The target is a protein domain of the IclR-type helix-turn-helix family.

Target sequence: MDVKTAARVLDVLNLFAEAQKPLLYSEIAAQMEIPLSSCHGLLKTMVARGYLYEIGKKHGYYPTQ

The site takes in helix residues Tyr25, Ser26, Ala29, Ala30, Leu36, Ser37, His40 and Lys44, strand residues Glu54, Gly56 and Tyr61, and loop residues Leu24, Pro35, Lys57 and Lys58. The binder is a helical miniprotein of 88 residues.

Starting binder: MSLKEIFVEFAKATAKGDPRAIELARELKEFGRENGIGGEMSDNVFALHDYMKDADPEELEEEEYERQADLFAKEILALAAKARAANQ

Modelled complex:
């Protein structure tokens, strides 16, 4: 669990490095190819820990500086 | 209603705080049980509800409800097909 979770966090950060723009939850889920419920929990954790922030009213996510 | 349509209505009802969301969640969970994926469906219903409960329905475009529903419906249909094949 811990190794897979760490890899998934890094993969999300890589998605943003490639995209250079905010991504919707649906876009992240599609690119991560993991269960949608897992993607939801991952993003919620990353926001809670200060790695991402959610833009406006469900307008996507972006990394914090 | 198709599975996608049920997911669309569930997401909309959740965002509005409409109690119809409870009935729609029950329908989704019954689909999961009937197809041997009750746990997976319950996880997805929870995740979509948790995501949409903070949405502002006046600010969210119809396209986003459709996109979410399509993702969830596709995942559930694939899981149901996999469960059916495993029973043969």

Every structure and outcome here is a model's prediction, not an experimental finding. Each trial makes its swaps on the template, the best design so far.

## Trial 1: position 44

Problem: The binder's Asn44, in helix 3, grazes the target's Leu36 and Ser37. Is the target predicted to be bound less tightly with aspartate in its place?

Solution: No, far more tightly in the model, and this becomes the template. Asp44 only grazes Ser37, but the binder's Tyr51 moves its packing and backbone hydrogen bond from the target's Lys58 to Lys57, and binder Gln68 gains a hydrogen bond to target Tyr25. A negative charge may suit Ser37's location near the partially positive start of a helix.

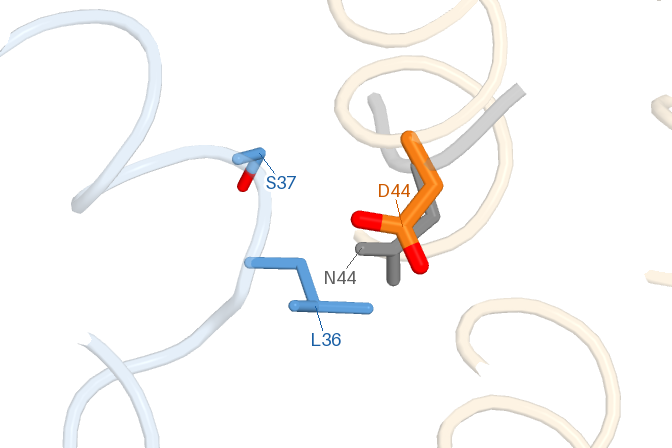
Aspartate in place of Asn44 by the target's Leu36 and Ser37, with the old side chain gray, the new one orange and target residues blue. Dashes in these pictures mark polar contacts in a single prediction; the discussion ignores those that don't recur across predictions.

## Trial 2: position 51

Problem: The binder's Tyr51, in helix 3, packs against the target's Tyr25, His40 and Lys57, and hydrogen-bonds to Glu54 and, through its backbone, Lys57. Is methionine in its place likely to strengthen predicted binding?

Solution: No, it probably weakens it greatly, and no reliable pose emerges. Methionine lacks both the flat ring and the hydroxyl, which likely fit this aromatic and polar surface.

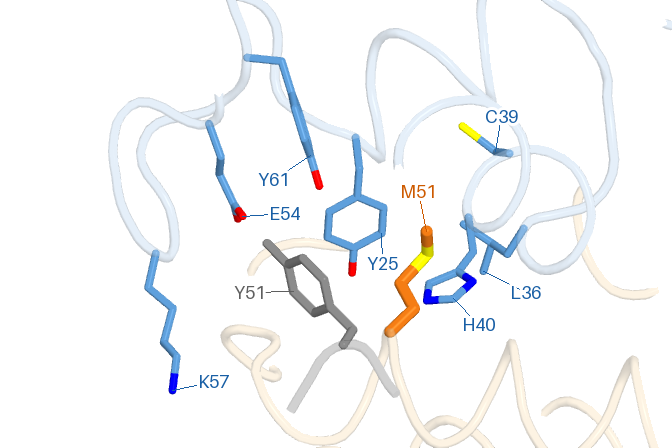
Methionine in place of Tyr51, with the target's Tyr25, His40, Glu54 and Lys57.

## Trial 3: positions 51 and 72

Problem: Threonine goes in place of the binder's Tyr51, and leucine in place of Phe72, which rests on the target's Leu36 from helix 4. Up, down or flat: predicted binding?

Solution: Far down, with no dependable docking. Threonine has a hydroxyl but probably lacks the reach of tyrosine. Leucine also removes a ring, so the blame cannot be divided.

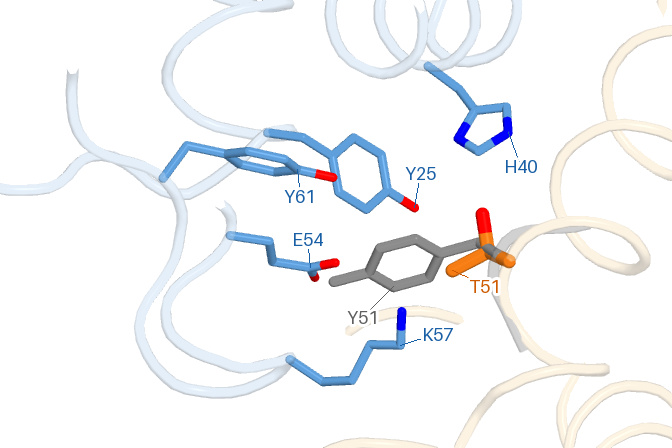
Threonine in place of Tyr51, laid onto the template's pose by the target's Tyr25, His40 and Glu54.

## Trial 4: positions 71 and 75

Problem: In helix 4, the binder's Leu71 packs against the target's Ser26, while Glu75 touches target Leu36 and hydrogen-bonds to its backbone. Weaker or stronger in the model: the binder with isoleucine in place of Leu71 and lysine in place of Glu75?

Solution: Much weaker, as modelled, and the pose is uncertain. Lysine cannot accept a hydrogen bond from a backbone amide, a plausible cause, though isoleucine's branching could also disturb the fit.

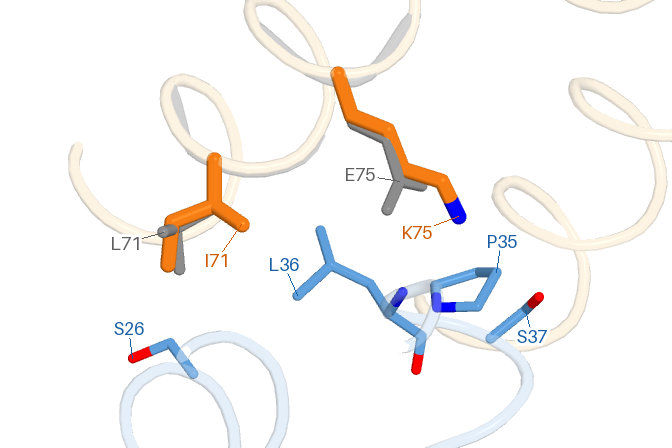
Isoleucine in place of Leu71 and lysine in place of Glu75, laid onto the template's pose by the target's Ser26, Pro35 and Leu36.

## Trial 5: positions 60 and 75

Problem: Proline goes in place of the binder's Leu60, a loop residue touching the target's Lys57, and tyrosine in place of Glu75, the partner of target Leu36. Is this variant predicted to bind more tightly than the template?

Solution: No; predicted binding is far weaker, without a trustworthy pose. Both variants lacking Glu75 fare badly, suggesting that its carboxylate matters, but proline may also distort the loop.

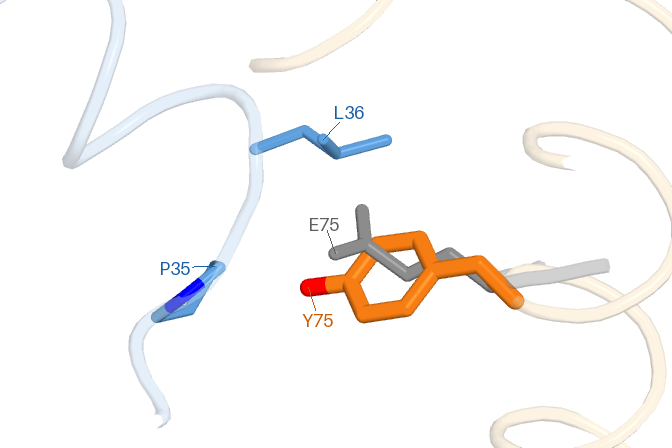
Tyrosine in place of Glu75, laid onto the template's pose by the target's Pro35 and Leu36.

## Trial 6: positions 60 and 64

Problem: The binder's Leu60 touches the target's Lys57, and Glu64, in helix 4, touches Lys58. Is the target predicted to be bound less tightly with alanine in place of Leu60 and tyrosine in place of Glu64?

Solution: Yes, less tightly in the model. Ala60 makes no lasting contact, Tyr64 lies against Lys57, and binder Gln68 loses its hydrogen bond to target Tyr25. Either reduced packing or the loss of an acid near the lysines could be responsible.

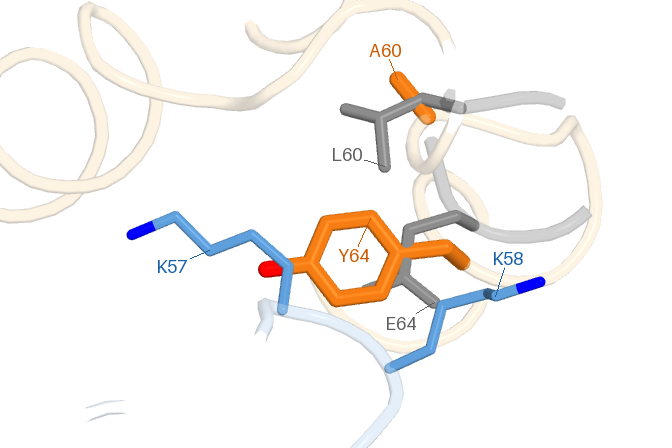
Alanine in place of Leu60 and tyrosine in place of Glu64, with the target's Lys57 and Lys58.

## Trial 7: position 51

Problem: The binder's Tyr51 lies among the target's Tyr25, His40, Glu54 and Lys57. Is tryptophan in its place likely to strengthen predicted binding?

Solution: No, it probably weakens it sharply, and the model cannot place the binder with confidence. An aromatic ring alone seems insufficient. Together with methionine and threonine, this points to a need for tyrosine's particular shape and hydroxyl.

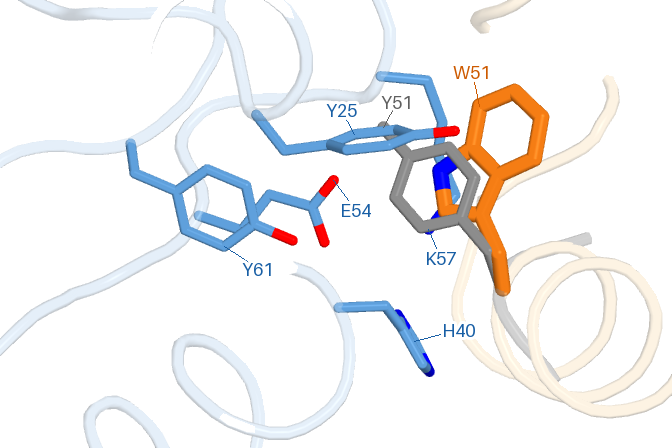
Tryptophan in place of Tyr51, laid onto the template's pose by the target's Tyr25, His40 and Glu54.

## Trial 8: positions 26 and 78

Problem: Glutamate goes in place of the binder's Arg26, in helix 2, and glycine in place of Ala78, in helix 4. Neither original residue keeps contact with the target. Up, down or flat: predicted binding?

Solution: Up, and both swaps enter the template. Neither new residue reaches the target. Elsewhere, binder Ala55 meets target Lys57 and binder Arg67 meets target Leu24, while binder Asp54 nears the like-charged target Glu54 and Gln68 loses its hydrogen bond. These mixed changes do not clearly explain the gain.

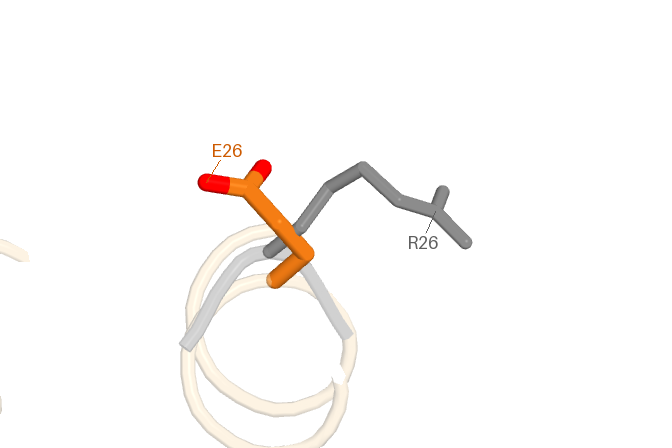
Glutamate in place of Arg26, with no target residue close enough to draw.

## Trial 9: position 22

Problem: The binder's Ile22, in helix 2, has no steady target contact. Weaker or stronger in the model: the binder with glutamate in its place?

Solution: Much weaker, as modelled. Glu22 is also off the interface, yet the binder's Asp54 loses a salt bridge to the target's Lys57, and Ala55 loses its packing there. Isoleucine may support the binder's core, where a charge would be disruptive.

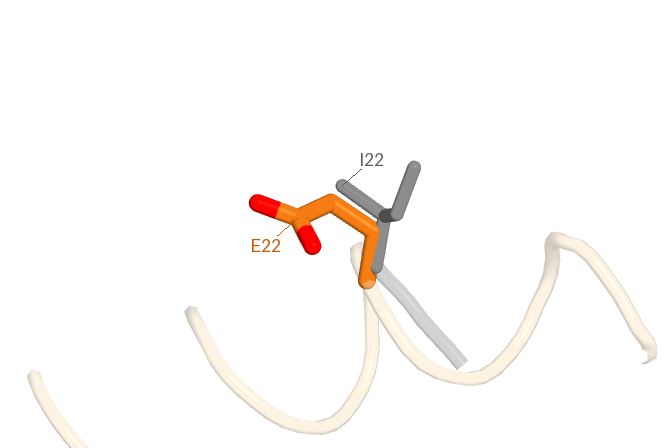
Glutamate in place of Ile22, with no target residue close enough to draw.

## Trial 10: position 43

Problem: The binder's Asp43, in helix 3, just brushes the target's Ser37. With threonine in its place, is the variant predicted to bind more tightly than the template?

Solution: No; predicted binding is far weaker, and no convincing pose is found. So light a contact hardly explains this. As with Asp44, negative charge near Ser37 may be what counts.

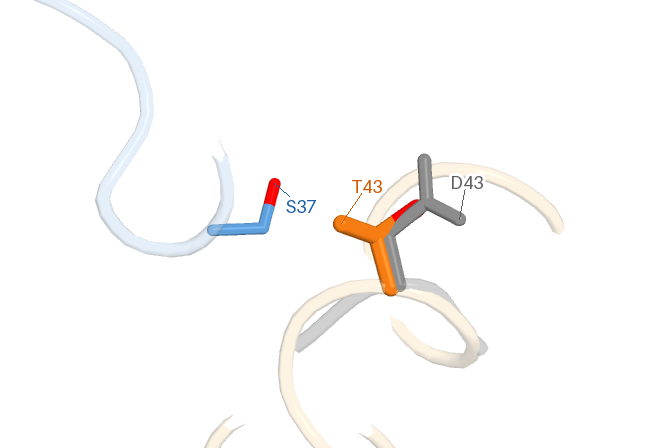
Threonine in place of Asp43, laid onto the template's pose by the target's Ser37.

## Trial 11: position 72

Problem: The binder's Phe72 now packs against the target's Tyr25 and Leu36. Is the target predicted to be bound less tightly with methionine in its place?

Solution: Yes, far less tightly in the model, with the docking left in doubt. Methionine, like the earlier leucine, is hydrophobic but has no rigid ring, which may be needed to fill this space.

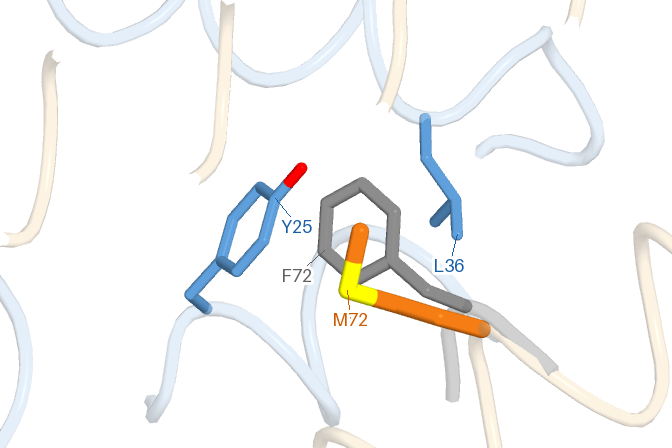
Methionine in place of Phe72, laid onto the template's pose by the target's Tyr25 and Leu36.

## Trial 12: position 68

Problem: The binder's Gln68, in helix 4, now only skims the target's Tyr25. Is leucine in its place likely to strengthen predicted binding?

Solution: No, it is probably neutral, so the template stays. Leu68 packs against target Tyr25 and Ser26, binder Glu64 hydrogen-bonds to Ser26, and binder Leu71 reaches target Ala30. However, the Asp54 salt bridge and Glu64's contact with target Lys58 disappear. Gains and losses may cancel.

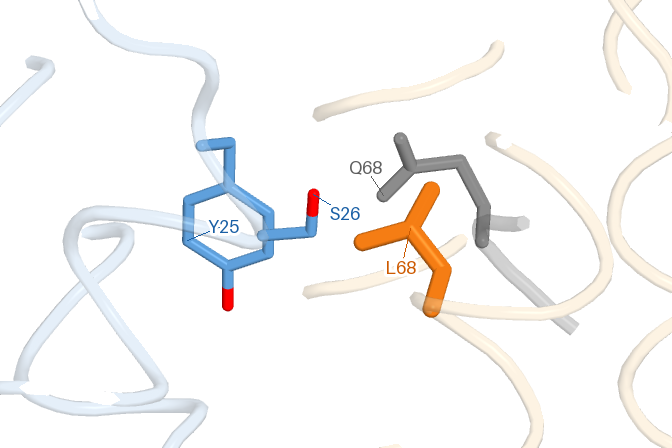
Leucine in place of Gln68, with the target's Tyr25 and Ser26.

## Trial 13: positions 39 and 68

Problem: Glutamate goes in place of the binder's Gly39, off the interface in helix 3, and leucine in place of Gln68, which skims the target's Tyr25. Up, down or flat: predicted binding?

Solution: Flat, and neither swap is kept. Leu68 packs against Tyr25, and binder Glu59 hydrogen-bonds to the backbone of target Lys57 and Lys58, but the previous trial's losses recur. Glu39 makes no steady contact and seems to add little.

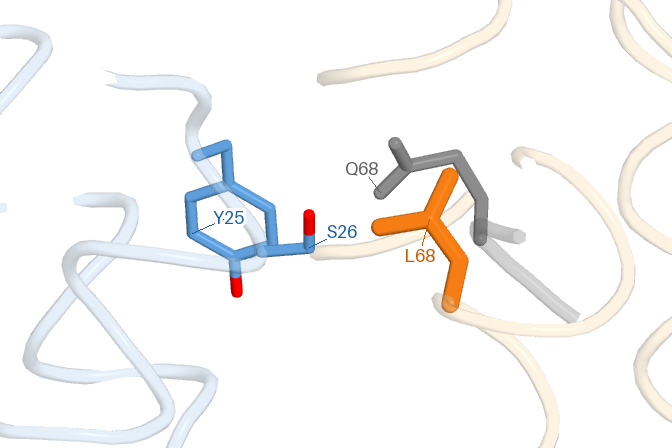
Leucine in place of Gln68, beside the target's Tyr25 and Ser26.

## Trial 14: positions 45 and 46

Problem: The binder's Val45 and Phe46, in helix 3, make no lasting target contact. Weaker or stronger in the model: the binder with isoleucine in place of Val45 and asparagine in place of Phe46?

Solution: Weaker, as modelled. Neither new residue engages the target. Binder Glu59 gains contacts with target Lys57 and Lys58, while Asp54 and Glu64 lose theirs. Trading a large hydrophobic ring for asparagine may loosen the fold, though neither swap is tested alone.

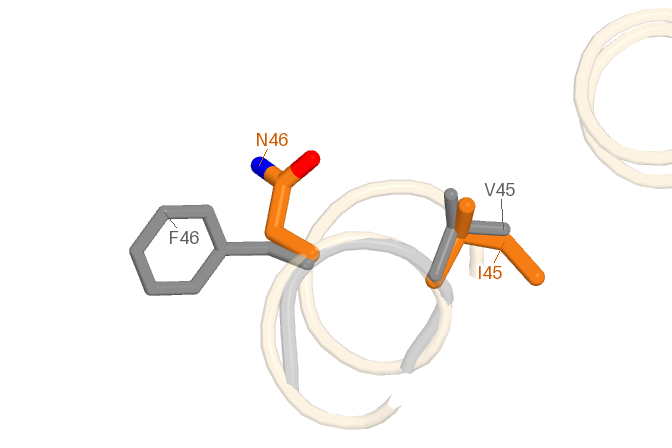
Isoleucine in place of Val45 and asparagine in place of Phe46, with no target residue close enough to draw.

## Trial 15: positions 43 and 54

Problem: The binder's Asp43 brushes the target's Ser37, and its loop residue Asp54 forms a salt bridge with target Lys57 near target Glu54. With glutamine in place of Asp43 and tyrosine in place of Asp54, is the variant predicted to bind more tightly than the template?

Solution: No; predicted binding is far weaker. The pose shifts, Gln43 loses touch with the target, and Tyr54 settles on target His40. Binder Ala55, Leu60 and Glu64 come off the target's lysines. This fits a need for Asp43, although Tyr54 could also be displacing the binder.

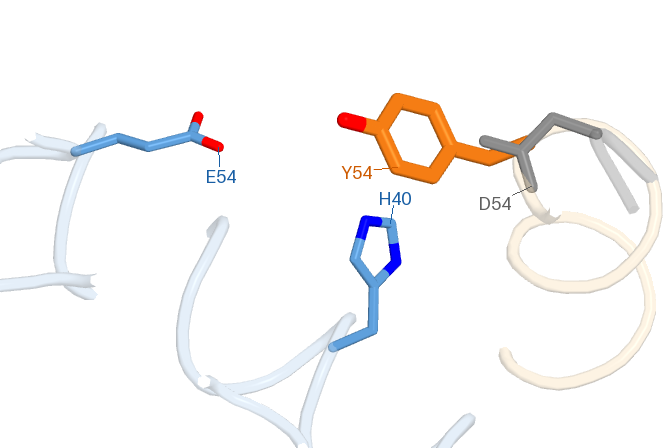
Tyrosine in place of Asp54 by the target's His40 and Glu54, with the old binder laid onto the new pose.

## Trial 16: positions 42 and 68

Problem: Valine goes in place of the binder's Ser42, off the interface in helix 3, and leucine in place of Gln68, which skims the target's Tyr25. Is the target predicted to be bound less tightly?

Solution: No, more tightly in the model, and both swaps join the template. Leu68 packs against target Tyr25 and Ser26, binder Phe7 reaches target Leu36, and Asp44 hydrogen-bonds to the side chain and backbone of target Ser37. The Asp54 salt bridge is lost. Since Leu68 alone is neutral, Val42 appears to make the difference, by itself or with Leu68. It has no steady target contact, so it may act through the binder's internal packing.

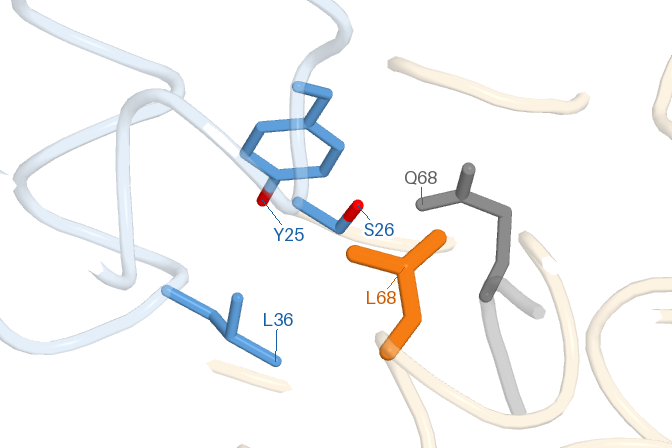
Leucine in place of Gln68, with the target's Tyr25, Ser26 and Leu36.

## Trial 17: positions 59 and 67

Problem: The binder's loop residue Glu59 lies along the target's Gly56, Lys57 and Lys58, hydrogen-bonding to the Lys57 backbone. In helix 4, Arg67 hydrogen-bonds to target Ser26. Are alanine in place of Glu59 and proline in place of Arg67 likely to strengthen predicted binding?

Solution: No, they probably weaken it greatly. Ala59 makes a backbone hydrogen bond to target His59, Pro67 only grazes Ser26, and binder Tyr51 slips from Lys57 back to Lys58. Both side-chain hydrogen bonds are gone, and proline may also kink the helix.

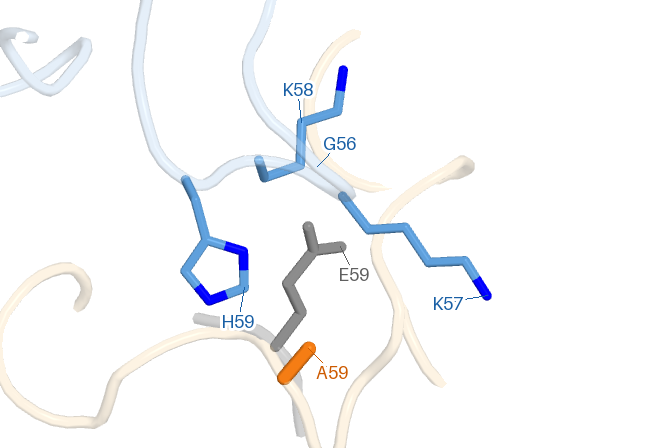
Alanine in place of Glu59, with the target's Gly56, Lys57, Lys58 and His59.

## Trial 18: positions 51 and 59

Problem: Arginine goes in place of the binder's Tyr51, which packs against the target's Tyr25, His40 and Lys57, and tyrosine in place of Glu59, which lines target Gly56 to Lys58. Up, down or flat: predicted binding?

Solution: Far down. Arg51 keeps Tyr25 and His40, touches target His59 and hydrogen-bonds to target Tyr61, but gives up Lys57. Tyr59 hardly reaches the lysines, and binder Ala55 and Leu60 also leave Lys57, while Phe7 leaves target Leu36. Adding a positive charge and removing a negative one probably suits this lysine-bearing loop poorly.

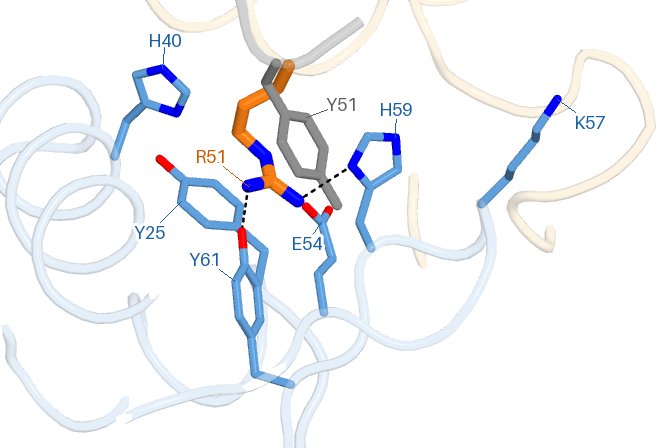
Arginine in place of Tyr51, with the target's Tyr25, His40, Lys57, His59 and Tyr61.

## What this target wants

The best design comes from trial 16 and carries Glu26, Val42, Asp44, Leu68 and Gly78. Its predicted binding is far better than the starting binder's, and its interface is modelled with confidence.

Best binder: MSLKEIFVEFAKATAKGDPRAIELAEELKEFGRENGIGGEMVDDVFALHDYMKDADPEELEEEEYERLADLFAKEILGLAAKARAANQ

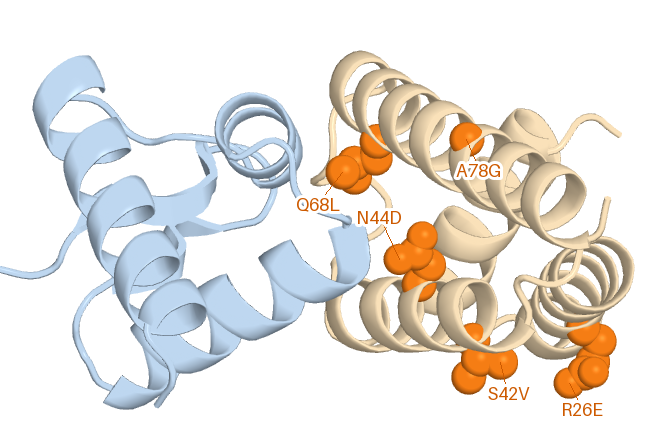
The whole final complex, target pale blue and binder pale orange, with side chains that differ from the start as orange spheres.

The predictions favor tyrosine at binder position 51, against the target's Tyr25, His40 and Lys57, and aspartates at 43 and 44, near Ser37. They also favor Phe72, although it is not among the best design's steady contacts, and Glu75 at the backbone of target Leu36, though Glu75 is only ever swapped alongside another residue.

Around these, the modelled interface uses the binder's hydrophobic Phe7, Leu68 and Leu71 to cover the target's Tyr25, Ser26, Ala30 and Leu36. Binder Glu64 and Arg67 hydrogen-bond to Ser26, while Glu59, Leu60 and Glu61 hold the loop bearing Lys57 and Lys58. Binder Ala47 and Asp50, both untested, meet target His40, and Asp50 also pairs with target Lys44.

Away from the interface, the predictions favor hydrophobic residues at binder position 22 and probably at 42 and 46. They argue against replacing Tyr51 or Phe72, removing the acids that face Ser37 and, less certainly, removing those by the lysine loop or introducing proline at 60 or 67.